The target is basic blue protein from the mallow family, Malvaceae. The site is an acid-rich surface of loops beside a helical stretch, and the binder is an antibody Fv.

Target sequence: MRRRAIIMVILMVLQFGAIHSKPTTYMVGDEDGWDSGLDMEGWTKGKTFHAGDFLVFTYDGQQFDVAVVNQTGHDSCSLNEGAKVFHSGNDKIQLAFGANYFIDTVADLCAAGMKMAINATAPPPSV

Starting Fv: VH: QVQLVQSGAEVKKPGASVKVSCKAFGYTFTKSVIHWVRQAPGQGLEWVGWINPKSGLINYAQKFQGRVTMTRDTSISTAYMELSRLRSDDTAVYYCARRRHGILNLDIWGQGTMVTVSS VL: DIQMTQSPSSVSASVGDRVTIACRASESIGSRLNWYQQRPGKAPQLLIYAASNLESGVPSRFSGSGSGTDFTLTINSLQPEDFATYYCQQGYGLSWTFGGGTKLEIK

Predicted starting complex, target first:
Amino acid sequence: MRRRAIIMVILMVLQFGAIHSKPTTYMVGDEDGWDSGLDMEGWTKGKTFHAGDFLVFTYDGQQFDVAVVNQTGHDSCSLNEGAKVFHSGNDKIQLAFGANYFIDTVADLCAAGMKMAINATAPPPSV
Amino acid sequence: QVQLVQSGAEVKKPGASVKVSCKAFGYTFTKSVIHWVRQAPGQGLEWVGWINPKSGLINYAQKFQGRVTMTRDTSISTAYMELSRLRSDDTAVYYCARRRHGILNLDIWGQGTMVTVSS
Amino acid sequence: DIQMTQSPSSVSASVGDRVTIACRASESIGSRLNWYQQRPGKAPQLLIYAASNLESGVPSRFSGSGSGTDFTLTINSLQPEDFATYYCQQGYGLSWTFGGGTKLEIK
Repeated sequence: MRRRAIIMVILMVLQFGAIHSKPTTYMVGDEDGWDSGLDMEGWTKGKTFHAGDFLVFTYDGQQFDVAVVNQTGHDSCSLNEGAKVFHSGNDKIQLAFGANYFIDTVADLCAAGMKMAINATAPPPSV
Repeated sequence: QVQLVQSGAEVKKPGASVKVSCKAFGYTFTKSVIHWVRQAPGQGLEWVGWINPKSGLINYAQKFQGRVTMTRDTSISTAYMELSRLRSDDTAVYYCARRRHGILNLDIWGQGTMVTVSS
Repeated sequence: DIQMTQSPSSVSASVGDRVTIACRASESIGSRLNWYQQRPGKAPQLLIYAASNLESGVPSRFSGSGSGTDFTLTINSLQPEDFATYYCQQGYGLSWTFGGGTKLEIK
């Protein structure tokens, strides 16, 4: 009885530590960065994103920016109330659970492909 | 060496079409937008439009809407610009130029293609 | 479309002179302005991007400044190879436009 309880506590502690895997950091566009000349939506294909993961946007802040918007802002390439705008050229942005939307604030660049929609699911269990 | 190599000079009659090619060397063709810019003899530069080689997305200057078609063949790293219903004032040198990856400028230009429209 | 007004349309100058070329956008473009040099019979070449950054291999006698709507290209101590036509170009959004050009001629 006591040995079984100790083993179960050890297993739960190991599973708890394993459940708490570190967030994944993605370099948006890989080495190519954030640019309208790239297929930004295509970059997301084949990736599984989780809440708490980070996206790193690398770009020339004199020419591009990044805004976190809602679905309407993403679909219409506009800034919604409460949108956050970044322009440092190297922005690390944490994914929220559910839908996350990113645009360049210049409507024409956004329409040309400087936009992404990412669904982030619950963090994975550790192995 | 990064370069853009264009097709040769063309002589066309009014009402015809012309298709200019632009072959890319020394970089990943699908990672950079290709712009087209023309210059009539003795005149300034005039932006015609661009194509995103990966997505095929295009944007044309309003002046050319309905007459210009931009395409690409990614298997041979080549962009194309076709201009239809040619007029004498379409006589120009037509340039392709690369929009540098991650930057909003035209860093590599083709040598230009002279298109002459005359009856 | 954003209109680009370039002045002067031409300028005569001597080797060693300092020349300033102006470019004005019809609306704010931030720093999204490029400058190109074109020698007769040649393709344009990028000189300056994002208003003030020299392209690799461009001599330090060239400089760019400005933001918003008003931009300047300055050439210090003109050299014989600098006699060419200069164009500004706005890179804001999908629809790009060039200035009308400034022809720099030897006096």

The prefixes H: and L: mark the antibody's heavy and light chains, and unprefixed residues belong to the target. Numbering runs sequentially along each chain. All structures and binding effects here come from computation, with none measured in the lab. Each step mutates the template, meaning the best design so far.

At the start, the heavy chain meets the loop spanning D32 to D39, while both chains share the surface around Q63 and the stretch from V106 to A112.

The first step is H:L57->K, in CDR-H2, where the leucine rests against A112. Affinity is expected to stay about the same, so the template is unchanged. The lysine lies near the like-charged K115. H:H101 gains contact with D35, but H:R99 loses its salt bridge there and light-chain contacts with Q62 drop away.

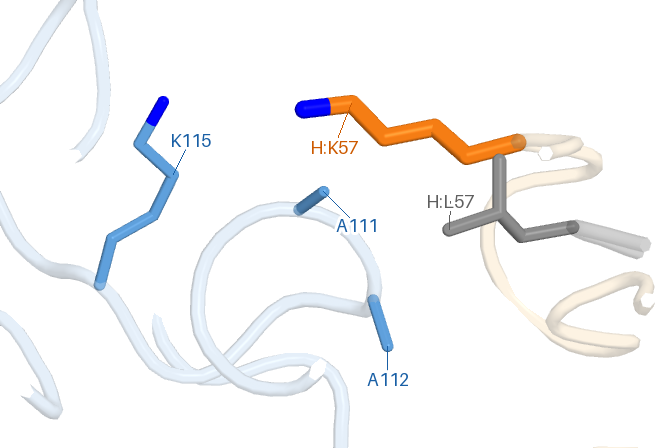
H:L57->K near A111, A112 and K115, with the old side chain gray, the new one orange and target residues blue. Dashes in these pictures mark polar contacts in a single prediction; a bond that most other predictions lack is treated as absent in the text.

Next, H:K54->M replaces a CDR-H2 lysine that lies against D39. This is expected to enhance affinity, and the mutation enters the template. Methionine keeps the D39 contact, so the position itself offers little explanation. The benefit may arise elsewhere: H:H101 reaches D35, L:R32 reaches V106, and L:L94 trades A112 for A107.

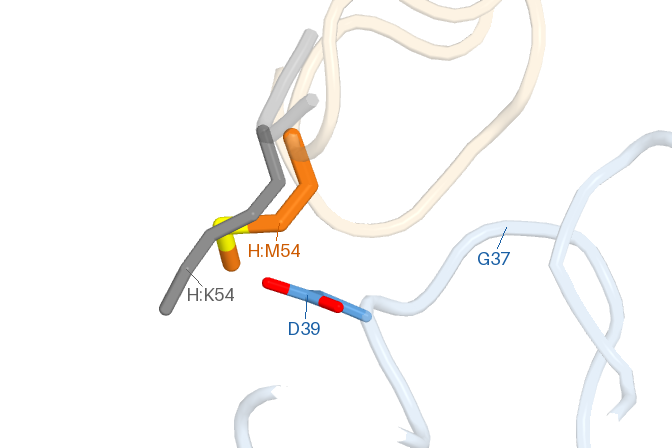
H:K54->M beside G37 and D39.

H:V33->F + H:L104->Y + L:L94->W puts aromatic rings into three loops. H:V33 grazes S36 and G37, and L:L94 touches A107. H:L104 nestles against Q63, F64 and L109, with its backbone hydrogen-bonded to Q63. The combination is expected to reduce affinity sharply and is dropped. No reliable bound arrangement emerges. The added bulk may not fit, though no single mutation can be blamed.

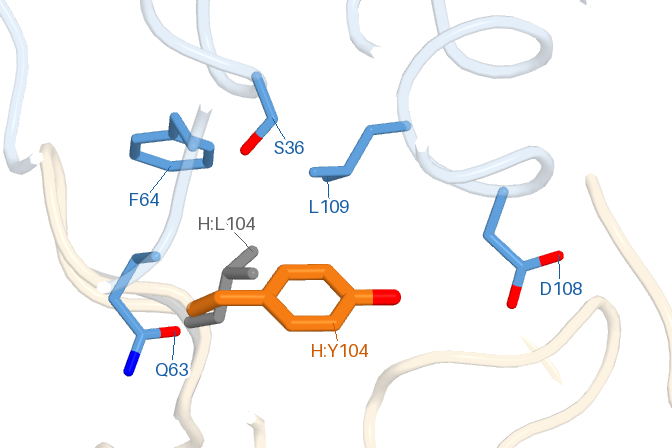
H:L104->Y among S36, Q63, F64, D108 and L109.

In H:L57->K + H:H101->F, the leucine only skims A111 to G113, while the CDR-H3 histidine contacts D32, D35 and L38 and hydrogen-bonds to the D32 backbone. The pair is expected to enhance affinity, and both mutations are kept. Phenylalanine covers the same residues without the hydrogen bond, and the lysine makes only glancing contact. H:M54 now also meets L38, H:S55 meets D39, and L:W96 meets D108. A nonpolar ring may suit the surface by L38, especially as the lysine alone was neutral earlier, but that comparison used a different template.

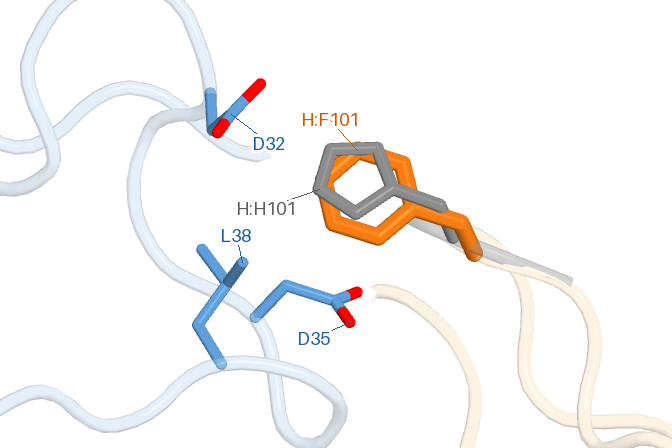
H:H101->F against D32, D35 and L38.

The following step is H:S32->E + H:G102->A. The CDR-H1 serine brushes G37, and the CDR-H3 glycine hydrogen-bonds to D35 through its backbone. A large reduction in affinity is expected, so the template stands. The antibody shifts on the target, with alanine keeping the D35 bond and adding contacts to Y59 and the D60 backbone. Glutamate finds no stable partner. Extra negative charge near an acidic loop may be costly, although the two effects cannot be separated.

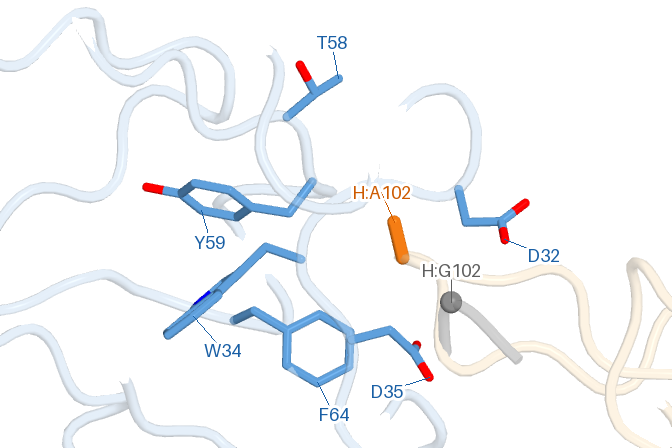
H:G102->A with D32, W34, D35, T58, Y59 and F64.

H:V33->Y + L:L94->I revisits the CDR-H1 valine beside S36 and G37 and the CDR-L3 leucine on A107. It is expected to reduce affinity greatly and is discarded. The complex cannot be modelled with confidence. Both designs with a ring at H:33 share this result, suggesting limited room there, but both also alter L:94.

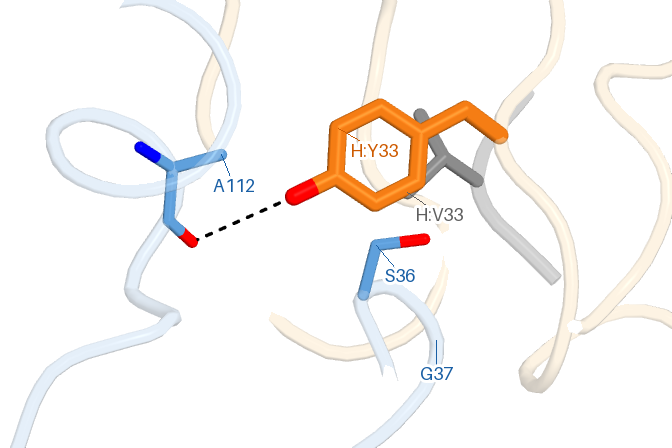
H:V33->Y near S36, G37 and A112.

H:N52->M changes a CDR-H2 asparagine that hydrogen-bonds to the backbones of S36, L38 and A112. The mutation is expected to reduce affinity and is not kept. In a shifted pose, methionine leans on G37. It lacks asparagine's amide, so the missing backbone bonds are a likely cause.

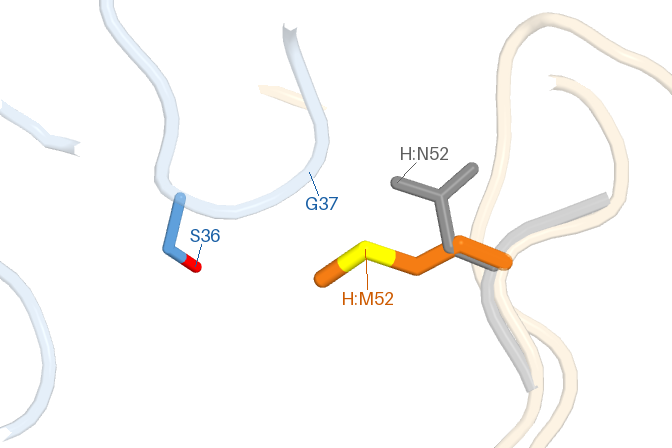
H:N52->M by S36 and G37, with the old binder laid onto the new pose.

H:N52->R swaps the same backbone-binding asparagine for a long, charged residue. Here the expected reduction in affinity is large, and asparagine stays. Arginine bonds to the S36 backbone and touches G37, but the pose moves again. Hydrogen bonding alone seems insufficient, and the position probably also needs a compact side chain.

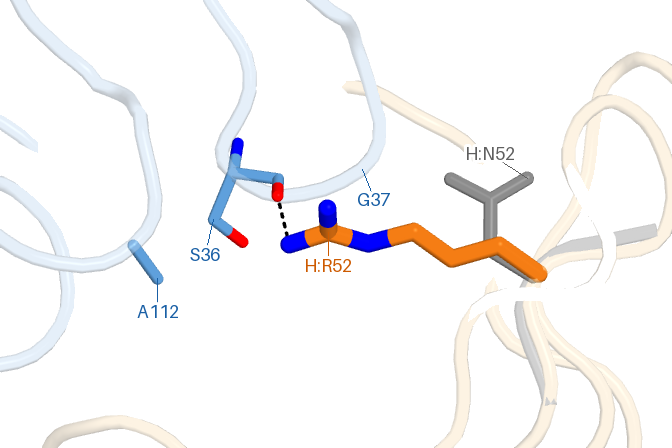
H:N52->R by S36, G37 and A112, with the old binder superimposed on the new pose.

On the light chain, L:R32->E + L:Y92->F alters two residues that touch V106, with the CDR-L1 arginine also bonding to the Q63 backbone. The pair is expected to reduce affinity substantially and is set aside. Phenylalanine preserves the V106 contact from CDR-L3, whereas glutamate scarcely reaches Q63. Charge reversal against an acidic site is the likelier cause, though it is not tested alone.

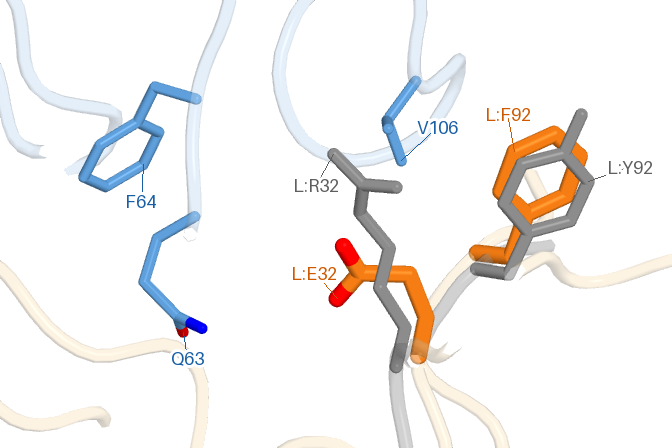
L:R32->E + L:Y92->F around Q63, F64 and V106.

H:M54->F replaces the methionine lying against L38 and D39. This is expected to reduce affinity steeply, leaving the template as it is. The ring keeps D39 but loses L38, while H:W50 gains packing with D108 and L:N53 bonds to Q62. These contacts hardly explain so large an effect; a rigid ring may adapt less well than a flexible chain.

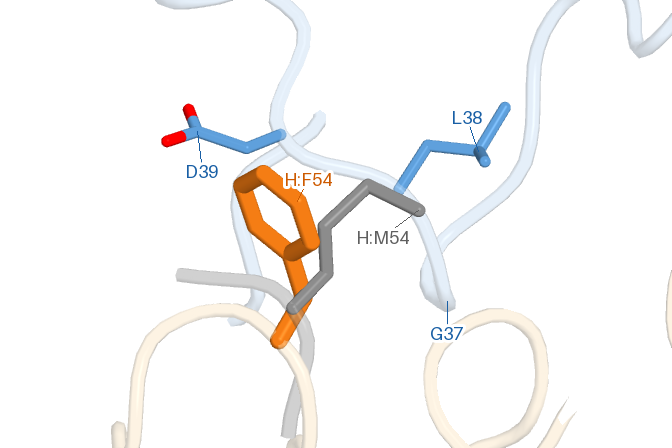
H:M54->F beside G37, L38 and D39.

H:K31->N + H:M54->K + L:G91->A removes a CDR-H1 salt bridge to D32, restores lysine where methionine contacts L38 and D39, and enlarges a CDR-L3 glycine that grazes V106. Together they are expected to enhance affinity, and all three join the template. The pose shifts, and H:K54 takes over the D32 salt bridge. H:N31 only skims D32, and L:A91 has no lasting target contact. H:W50 moves from the helix to G37, while H:N52 and H:K57 bond to the backbones of G37 and S36, respectively. A better fit of CDR-H2 to this loop may explain the gain, which belongs to the set as a whole.

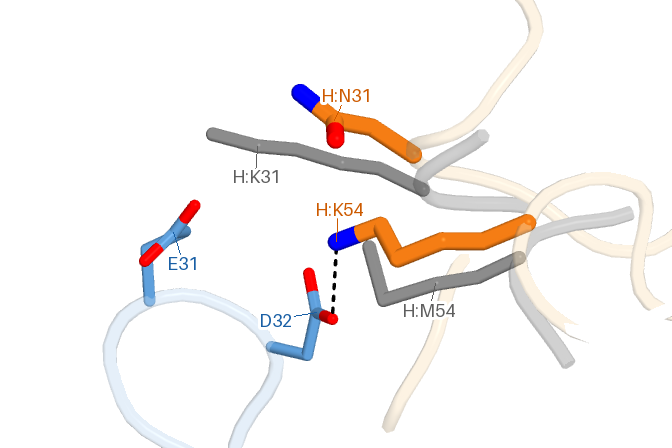
H:K31->N + H:M54->K near E31 and D32, with the old binder laid onto the new pose.

H:K57->Q changes the lysine that now hydrogen-bonds to the backbones of S36 and L38. It is expected to reduce affinity, so lysine remains. Glutamine only brushes G37, L38, D39 and A112. Being shorter and uncharged, it probably engages the backbone carbonyls less well.

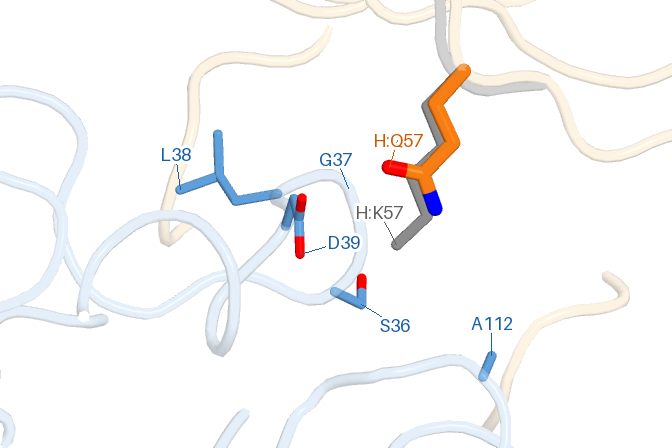
H:K57->Q with S36, G37, L38, D39 and A112.

H:W50->H shrinks the CDR-H2 ring that rests on G37. A large drop in affinity is expected, and tryptophan is retained. Histidine makes no consistent contact, and H:K57 leaves S36 and L38 for the A112 backbone. Because glycine leaves its backbone exposed, a broad ring may be needed to cover G37 and keep neighboring residues in place.

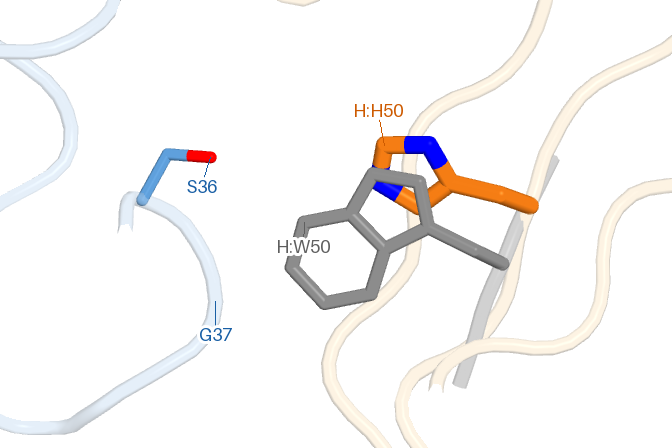
H:W50->H beside S36 and G37.

H:I58->T + H:F101->H + L:S31->N changes a CDR-H2 isoleucine with no regular target contact, the phenylalanine on D32, D35 and L38, and a CDR-L1 serine at the edge of Q62. The set is expected to reduce affinity severely and is rejected. No dependable pose remains to interpret. Losing the phenylalanine may contribute, but the other mutations could also disturb their loops.

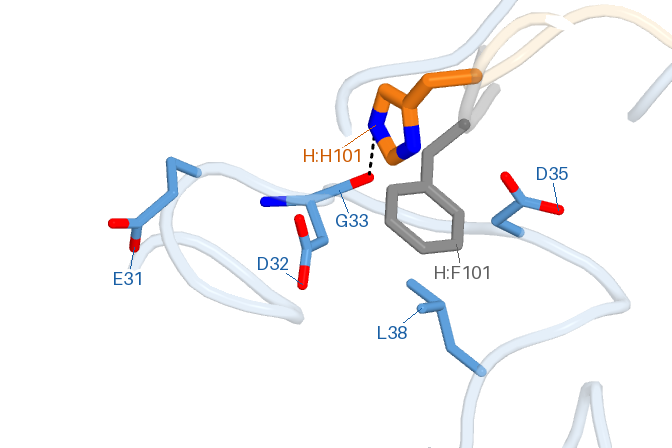
H:F101->H among E31, D32, G33, D35 and L38.

The best design overall carries H:K31->N + H:L57->K + H:H101->F + L:G91->A, with H:54 back to its original lysine. It is expected to enhance affinity greatly over the start, and its interface is modelled with confidence.

Final Fv: VH: QVQLVQSGAEVKKPGASVKVSCKAFGYTFTNSVIHWVRQAPGQGLEWVGWINPKSGKINYAQKFQGRVTMTRDTSISTAYMELSRLRSDDTAVYYCARRRFGILNLDIWGQGTMVTVSS VL: DIQMTQSPSSVSASVGDRVTIACRASESIGSRLNWYQQRPGKAPQLLIYAASNLESGVPSRFSGSGSGTDFTLTINSLQPEDFATYYCQQAYGLSWTFGGGTKLEIK

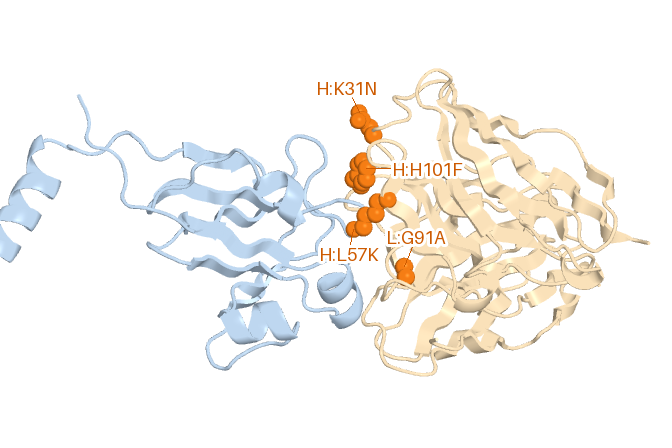
The final complex, with the target pale blue, the binder pale orange and side chains that differ from the start as orange spheres.

The predictions favor a binder that meets this target's acids with positive charge: H:K54 at D32, H:R99 at D35 and L:R32 at D65. Along S36 to L38, they favor a broad ring at H:50, a compact amide at H:52 and a long hydrogen-bond donor at H:57. In CDR-H3, the nonpolar H:F101 covers D32, D35 and L38, the H:G102 backbone bonds to D35 and D60, and the aliphatic H:L104 fits against Q63 and F64. The light chain adds small or polar residues at Q62 through L:A50 and L:N53, a ring on V106 through L:Y92, and a leucine on the helix through L:L94.

They disfavor long side chains at H:52, phenylalanine at H:54, histidine at H:50 and glutamine at H:57. With less certainty, since the evidence comes from combined mutations, they also argue against rings at H:33 and new acidic residues at H:32 or L:32.